Engineer: The target is a ubiquitin-like domain-containing protein from Mesangiospermae, a large group of flowering plants.
Target sequence: MKVFVKTLKGARFEIEVKPEDKVSDVKKIIETVQGADVYPAGQQMLIYQGKVLVDGSTLEENKVDDNSFIVVMLSKSKSPSGEGSTTSAAQATKVIFNNAAILMLI
Starting nanobody, our first reference: QVQLVESGGGLVQAGGSLRLSCAASGSTFIIDNMGWYRQAPGKQRELVAVIFASGVTDYADSVEGRSTISSDNAKNTVYLQLSSLKPEDTAVYYCNAEARNPERPSYMYEYWGQGTQVTVSS

Backbone model:
Amino acid sequence: MKVFVKTLKGARFEIEVKPEDKVSDVKKIIETVQGADVYPAGQQMLIYQGKVLVDGSTLEENKVDDNSFIVVMLSKSKSPSGEGSTTSAAQATKVIFNNAAILMLI
Amino acid sequence: QVQLVESGGGLVQAGGSLRLSCAASGSTFIIDNMGWYRQAPGKQRELVAVIFASGVTDYADSVEGRSTISSDNAKNTVYLQLSSLKPEDTAVYYCNAEARNPERPSYMYEYWGQGTQVTVSS
């Protein structure tokens, strides 16, 4: 299936992926397409529908469909598992726009 | 259809502070992220800050440590606090949102505000 990858600088490109591919596999595909100097797989953060994708999960598990958009950015620091970077607030306390009930009522 | 309205721009002295606001309104939508971009005369538009629905943020290196992006979910509003302003921060600041129609969640819509001028004098 085809997915679109977008950078925060406005660049867009397509990648060919399978529903069973892991997020870590997708990061390697992006590294190959963009170059390890630009998007090293180990520093990538992939975001789908406002949510950070976890390396061990598959695209199917995250409900990534054909023609979906995934945002790629570089993590500023490596986070240990269970500890967020300074940009990873406690997930239970901060949701800005993904309160679908509030947004859908407007 | 989402409308983005920026406010809070203006003239400020170097070393000063400004808070920009971007209010989102319109039809039913899910906003995946909102952010601020800026364009100075003769330069390309560049990212300033972005906030995702997950709470993840990112900043341009040029404003990191001097800026904070935040949101007020009840008002569908995103704020950019800029401090220690420099003349090189002079630009038009644009609000951006990426949003989905919940009935067609695979299609991403991109929205831009009209921009607000920030001018930093020495």
All structures here are modelled, and whether a change strengthens, weakens or preserves binding is likewise computed, not measured.

Engineer: Counting residues sequentially along each chain, not by an antibody scheme, take T57P, in the binder's CDR2. Tell me plainly whether it helps or harms predicted binding.

Analyst: It harms it, by prediction, so the starting design remains the reference. There, T57 makes only slight contact with the target's M73. With P57, the model gives no reliable placement of the binder, so there are no new contacts to compare. One plausible reason is that proline is rigid and has no backbone NH, which may disturb the loop.

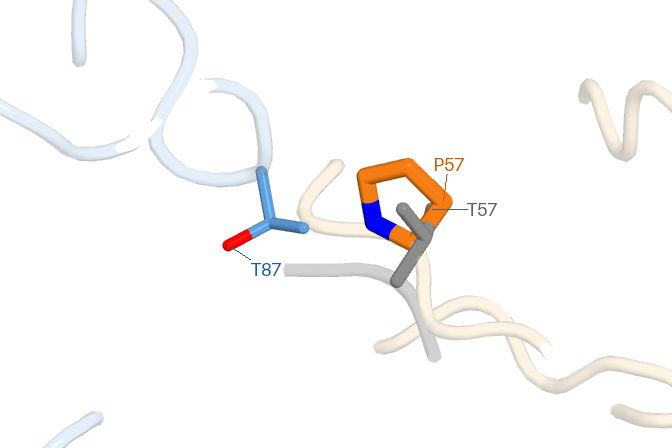
Close-up of T57P laid onto the earlier design's pose, with the old side chain gray, the new one orange and target residue T87 blue. The close-ups each come from a single predicted structure, whose polar contacts are dashed; the text follows the consensus of the predictions, so the two can differ.

Engineer: Next is F29Y, in CDR1. Would swapping the reference for this variant improve our predicted hit?

Analyst: No, the prediction calls it a lateral change, and the reference stays. F29 lightly touches target L103; Y29 lightly touches L103 and M104. Nearby, the binder's I30 starts to pack on L103, without a predicted benefit overall. Tyrosine keeps the aromatic ring and adds only a hydroxyl, which probably explains why so little changes.

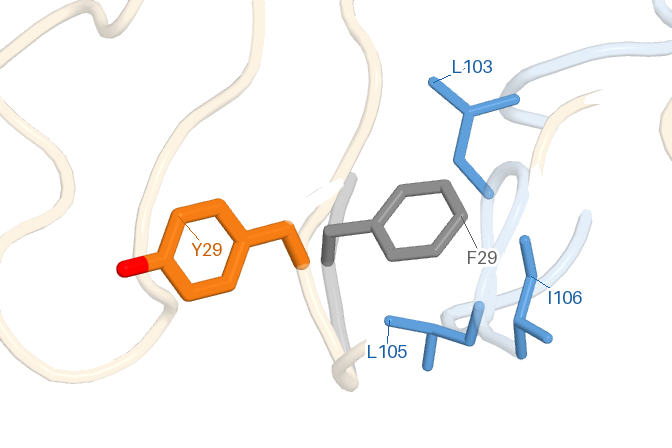
Close-up of F29Y with target residues L103, L105 and I106.

Engineer: Consider F52H, in CDR2. Is that a favourable change for binding the target?

Analyst: Unfavourable, according to the prediction, so F52 is kept. In the reference this phenylalanine packs against four greasy target residues: L8, I47, V71 and M73. The H52 variant has no dependable modelled pose, so what replaces those contacts is unknown. Histidine is smaller and more polar, and it likely suits such a hydrophobic patch less well.

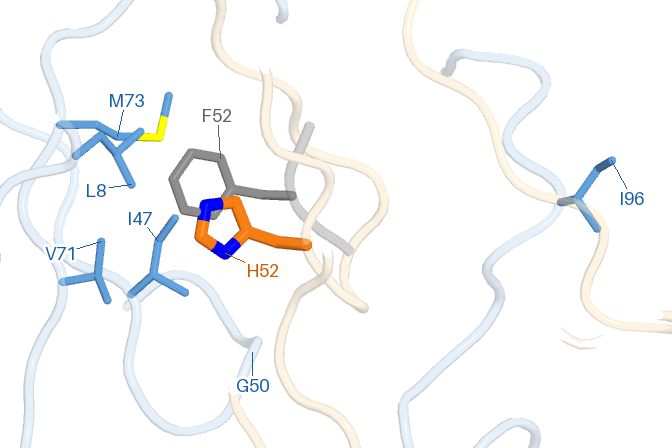
Close-up of F52H with target residues L8, I47, G50, V71, M73 and I96.

Engineer: E110P is in CDR3. Is predicted binding lower or higher after it?

Analyst: Neither; it is expected to be essentially the same, and the reference is unchanged. E110 forms a salt bridge with target K6, while P110 has no lasting contact with the target. The binder's I51 also stops packing on target I96. Since the reference has a second salt bridge to K6, from E98, the one from E110 may be partly redundant.

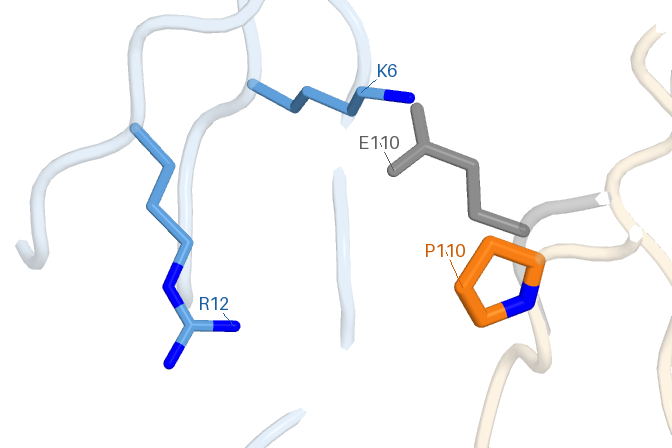
Close-up of E110P with target residues K6 and R12.

Engineer: Now R100H, also in CDR3. Does this replacement help or harm?

Analyst: It helps, by prediction, and H100 is carried forward in a new reference. The listed contacts don't explain why: R100 packs on target Q49, and so does H100. The binder's pose shifts, and I51 loses its packing on target I96. A tentative inference is that a smaller side chain with less positive charge fits better beside Q49.

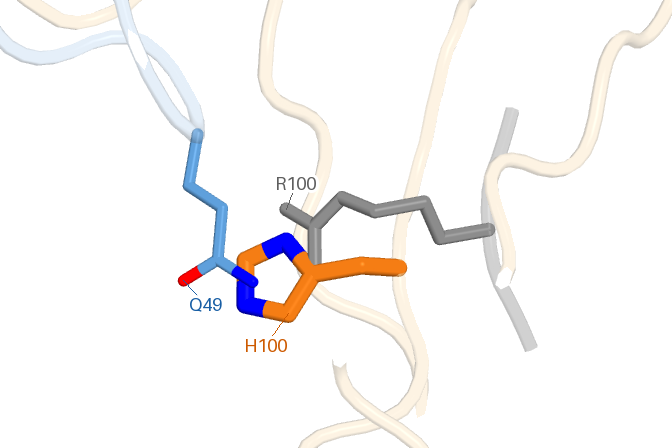
Close-up of R100H with target residue Q49.

Engineer: With H100 in place, try N33V, in CDR1. Would this variant improve on the reference?

Analyst: No, it is a predicted setback, so N33 stays. Neither N33 nor V33 has a lasting contact with the target, so any effect must be indirect. The pose shifts, and the binder's D58 gains a salt bridge with target K76, yet the prediction still worsens. Trading a polar side chain for a greasy one may disturb CDR1 itself, but the contacts can't confirm that.

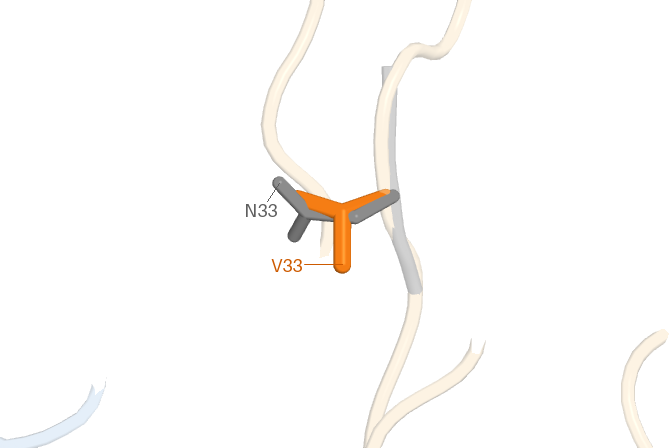
Close-up of N33V, with the old binder laid onto the new pose and no target residue close enough to be drawn.

Engineer: What about D32N, its neighbour in CDR1: favourable or not?

Analyst: Neutral, as far as the prediction can tell, and D32 remains. Both D32 and N32 pack on target Q49, although the pose shifts a little between them. Asparagine is almost the same size as aspartate but uncharged. The negative charge therefore seems to matter little at this spot, which makes sense opposite an uncharged glutamine.

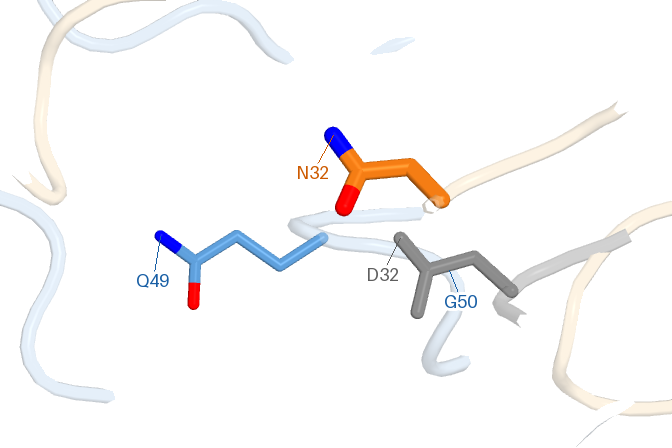
Close-up of D32N with target residues Q49 and G50.

Engineer: S54A is in CDR2. Is predicted binding higher or lower with it?

Analyst: Lower, so the reference keeps S54. This serine holds target G50 in two ways: a hydrogen bond between the two backbones, and another from the serine side chain to G50's backbone. A54 keeps the first but, having no hydroxyl, can't make the second. The pose shifts as well, so the contacts don't settle whether the lost bond is the cause.

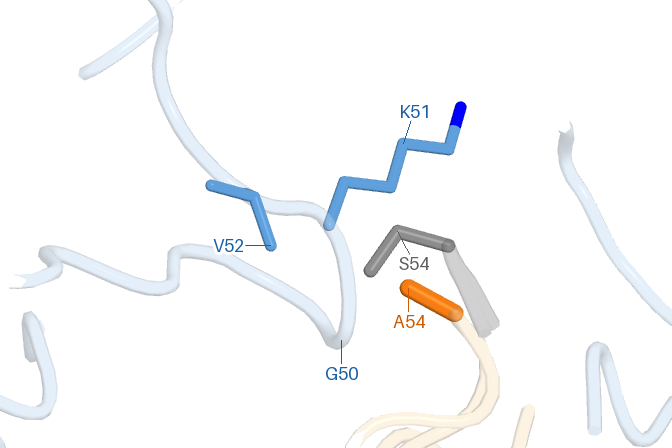
Close-up of S54A with target residues G50, K51 and V52.

Engineer: I51D swaps a greasy CDR2 residue for an acidic one. Tell me plainly: help or harm?

Analyst: Neither, really, on the prediction; I51 stays. In the current reference, I51 has no steady contact with the target, so there is little to lose. D51 does pack on target I96 after a shift in pose, but no gain is predicted. That is unsurprising, since a charged side chain is a poor partner for a hydrophobic isoleucine.

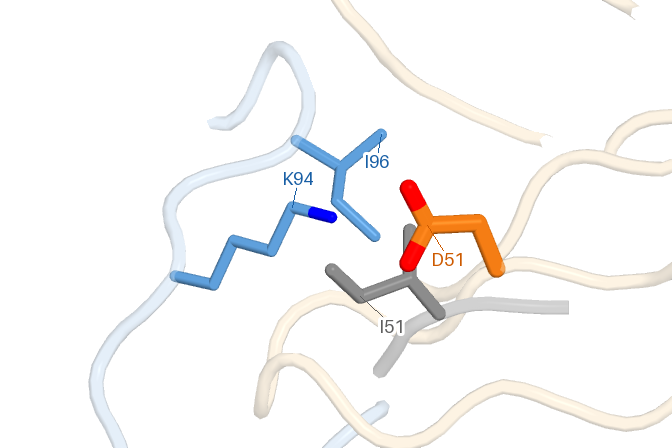
Close-up of I51D with target residues K94 and I96.

Engineer: D58R reverses the charge near the end of CDR2. Would swapping the reference for it improve the predicted hit?

Analyst: Yes, an improvement is predicted, and R58 joins H100 in the new reference. D58 packs on target L8 and M73. R58 keeps both, adds packing on K76, and its side chain hydrogen-bonds to the backbone of L74. Around it, the binder's V56 trades target M73 for I47, and V50 loses L8. The likely advantage is arginine's length, which lets it reach more of the target.

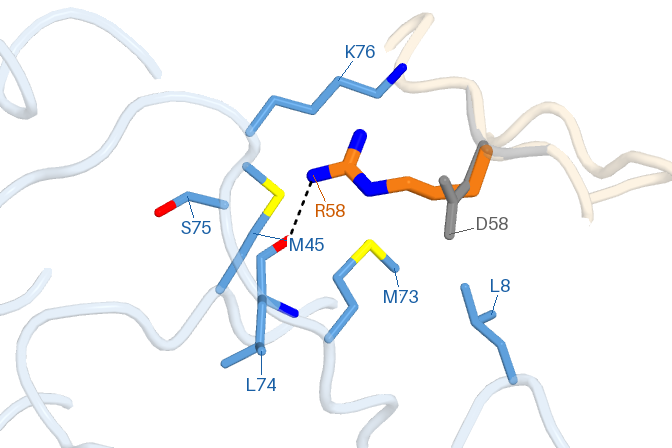
Close-up of D58R, with the old binder laid onto the new pose and target residues L8, M45, M73, L74, S75 and K76.

Engineer: Back to position 54, on that new reference: is S54L favourable?

Analyst: Unfavourable, and by a large predicted margin; S54 is retained. L54 loses both hydrogen bonds to target G50 and instead packs on G50 and K51. Elsewhere, the binder's V50 gains L8, S71 gains F97 and E98 packs on K6, while I30 loses L103 and V56 loses I47. A bulky, greasy side chain that can't hydrogen-bond probably suits this tight, polar contact poorly.

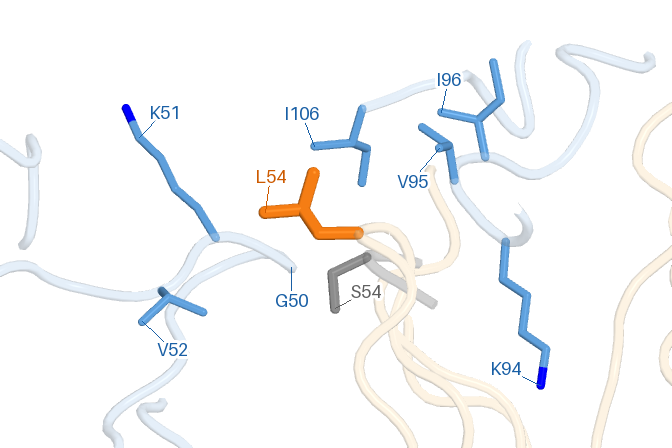
Close-up of S54L with target residues G50, K51, V52, K94, V95, I96 and I106.

Engineer: R58Y puts an aromatic residue at position 58. Is predicted binding lower or higher?

Analyst: Lower, so R58 stays. Y58 still packs on target L8 and M73, but it loses K76 and the hydrogen bond to L74's backbone. Other binder residues partly make up for this: Y59's backbone hydrogen-bonds to K76, D61 forms a salt bridge with K76, and V50 packs on L8. However, I30 loses L103 and V56 loses I47. Tyrosine seems to supply the greasy contact without arginine's reach.

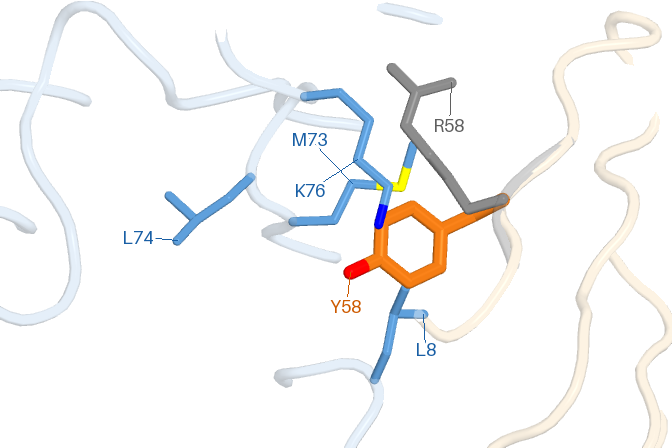
Close-up of R58Y, with the old binder laid onto the new pose and target residues L8, M73, L74 and K76.

Engineer: E110Y revisits position 110 in CDR3. Does it help or harm?

Analyst: It harms, and the predicted loss is large; E110 remains. In this reference, E110 makes only slight contact with target K6, so losing that contact is an unlikely cause. Y110 packs on target L103, V50 gains L8, and the pose shifts. The new contacts look useful on paper, so they don't explain the result. Tyrosine's bulk may push CDR3 into a poorer arrangement.

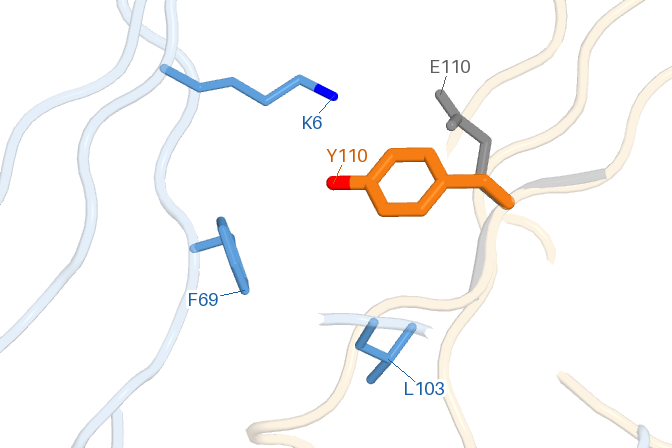
Close-up of E110Y, with the old binder laid onto the new pose and target residues K6, F69 and L103.

Engineer: S54G removes the side chain at position 54 altogether. Would it improve on the reference?

Analyst: No, the prediction shows a lateral move, and S54 is kept. G54 preserves the backbone hydrogen bond to target G50 but loses the one from the side chain, just as A54 does. Alongside, the binder's F52 picks up packing on G50 while A53 gives it up. Because glycine holds level, losing the serine's own bond can't by itself account for alanine's predicted setback.

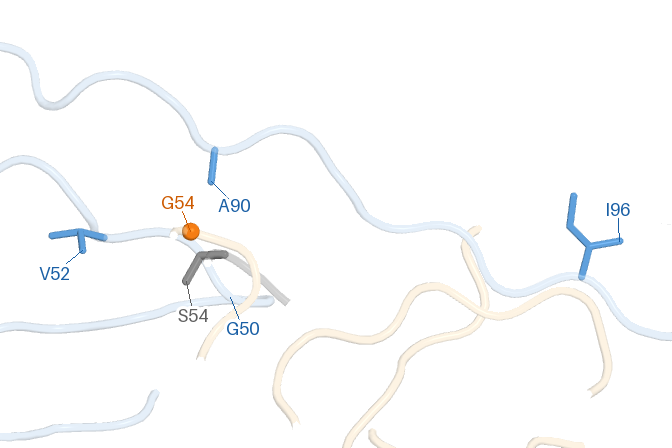
Close-up of S54G with target residues G50, V52, A90 and I96.

Engineer: H100R restores the original arginine, now with R58 present. Is that favourable?

Analyst: Unfavourable, with a large predicted drop, so H100 stays. Again both side chains pack on target Q49, so that contact doesn't separate them. The pose shifts: the binder's S106 gains a hydrogen bond to target D65, but I30 loses L103 and R58 loses its packing on K76. Histidine is thus preferred in both settings, consistent with a smaller, less charged side chain fitting better here.

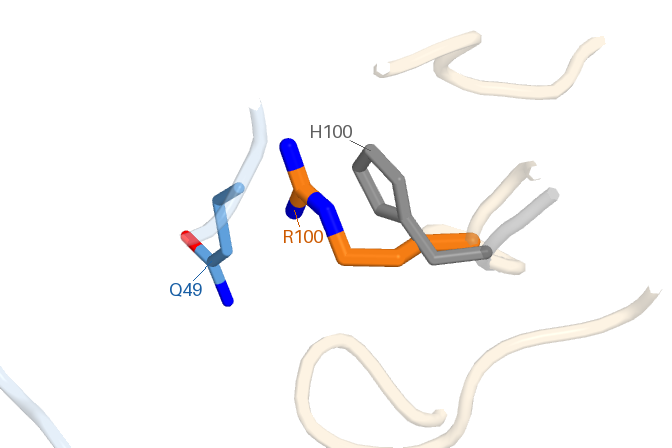
Close-up of H100R with target residue Q49.

Engineer: T57W places a large aromatic at position 57. Is predicted binding higher or lower?

Analyst: Lower, and T57 is kept. The threonine only grazes target K76, whereas W57 packs on T87 and the whole pose shifts. One new contact evidently doesn't pay for that rearrangement. Tryptophan is far larger than threonine, so crowding is a reasonable guess.

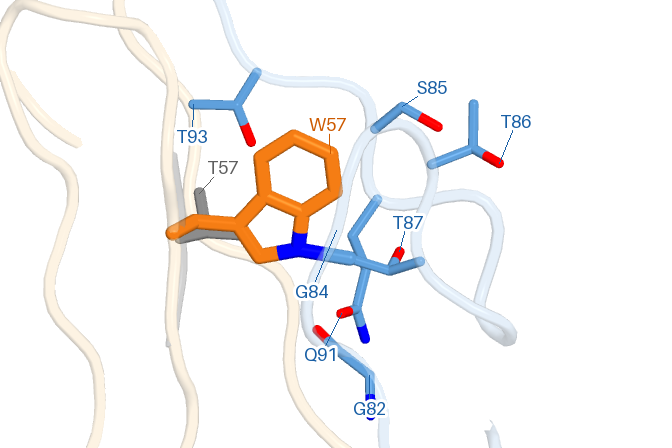
Close-up of T57W, with the old binder laid onto the new pose and target residues G82, G84, S85, T86, T87, Q91 and T93.

Engineer: A53F enlarges another CDR2 residue. Help or harm?

Analyst: Harm, by prediction, so A53 stays. A53 packs on target G50; F53 packs on G50 and K51, so the local contact actually grows. But the pose shifts, and the binder's I30 loses its packing on L103. The likely problem is size: the loop lies close to G50, and a phenylalanine may not fit without moving it.

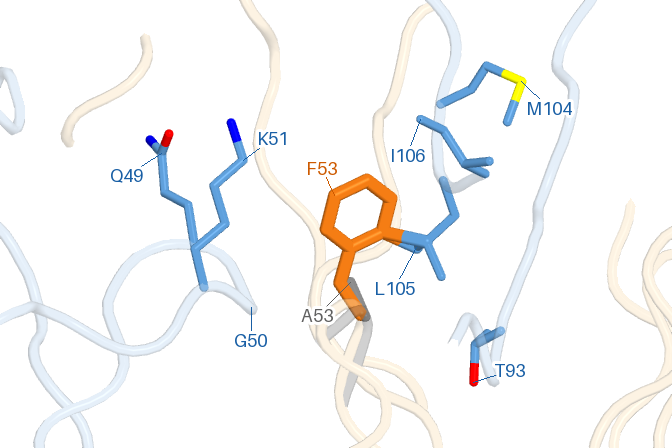
Close-up of A53F, with the old binder laid onto the new pose and target residues Q49, G50, K51, T93, M104, L105 and I106.

Engineer: S106D adds a negative charge in CDR3. Would it improve the predicted hit?

Analyst: No, it is a large predicted setback, and S106 remains. S106 lightly touches target D65, D66, N67 and S68; D106 touches all but D65, just as lightly. With the shift in pose, I30 loses L103 and R58 loses K76. Charge offers a simple explanation: an aspartate here faces two acidic target residues, D65 and D66, and should be repelled.

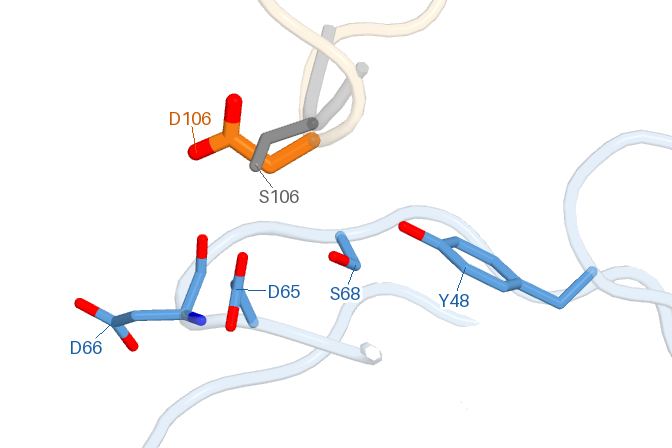
Close-up of S106D with target residues Y48, D65, D66 and S68.

Engineer: S54K puts a long, positive side chain at position 54. Is it favourable?

Analyst: Unfavourable, again by a large predicted margin, so S54 is retained. K54 keeps the backbone hydrogen bond to target G50, loses the side-chain one, and packs on G50 and K51. The binder's V50 gains L8, F52 gains G50 and E98 packs on K6, while A53 loses G50. Bulk is a likely problem, as with leucine, and lysine also brings its positive charge close to that of K51.

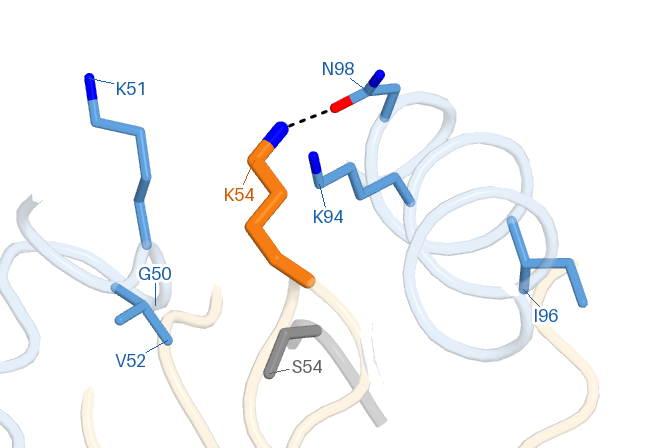
Close-up of S54K with target residues G50, K51, V52, K94, I96 and N98.

Engineer: Which design stands as the overall best?

Analyst: The one carrying R100H + D58R. It is predicted to be far better than the starting design, though confidence in its modelled interface is only moderate.
Final sequence: QVQLVESGGGLVQAGGSLRLSCAASGSTFIIDNMGWYRQAPGKQRELVAVIFASGVTRYADSVEGRSTISSDNAKNTVYLQLSSLKPEDTAVYYCNAEAHNPERPSYMYEYWGQGTQVTVSS

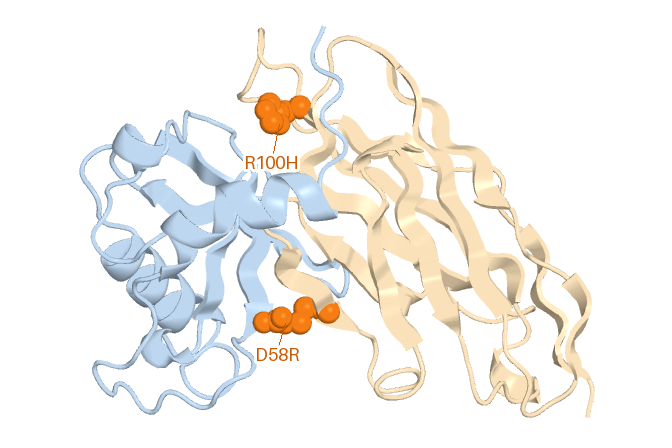
The whole final complex, with the target pale blue, the binder pale orange and the side chains that differ from the start shown as orange spheres.

Engineer: So what does this target want from a binder?

Analyst: The predictions favor a CDR2 that combines a greasy anchor, a close-fitting turn and a long reach. F52 is the anchor, set among target L8, I47, V71 and M73, and the more polar histidine does worse there. Beside target G50, keep position 54 small: serine and glycine come out level, alanine trails, and leucine and lysine fall far behind. Position 53 also favors small alanine over phenylalanine, and T57 is better than either proline or tryptophan. At position 58, use arginine, which packs on L8, M73 and K76 and bonds to L74's backbone; aspartate and tyrosine both do worse.

In CDR3, choose histidine over arginine at position 100, beside Q49, though the contacts don't show why. Avoid an acidic residue at position 106, near D65 and D66. Position 110 tolerates proline but not tyrosine, so its link to K6 looks dispensable while bulk there looks risky.

Some positions are forgiving: F29Y, D32N and I51D change little. N33 is not, at least toward valine, even though it has no steady contact with the target. Other modelled contacts are worth preserving but remain untested: I30 on L103, L47 on L8, V56 on M45 and I47, M108 on F69, the salt bridges from E64 to K76 and E98 to K6, and the backbone hydrogen bond from P105 to Q49.

A broader caution is that an added contact is not automatically a gain. Several variants here pick up new packing and are still predicted to bind less well, often when the pose shifts.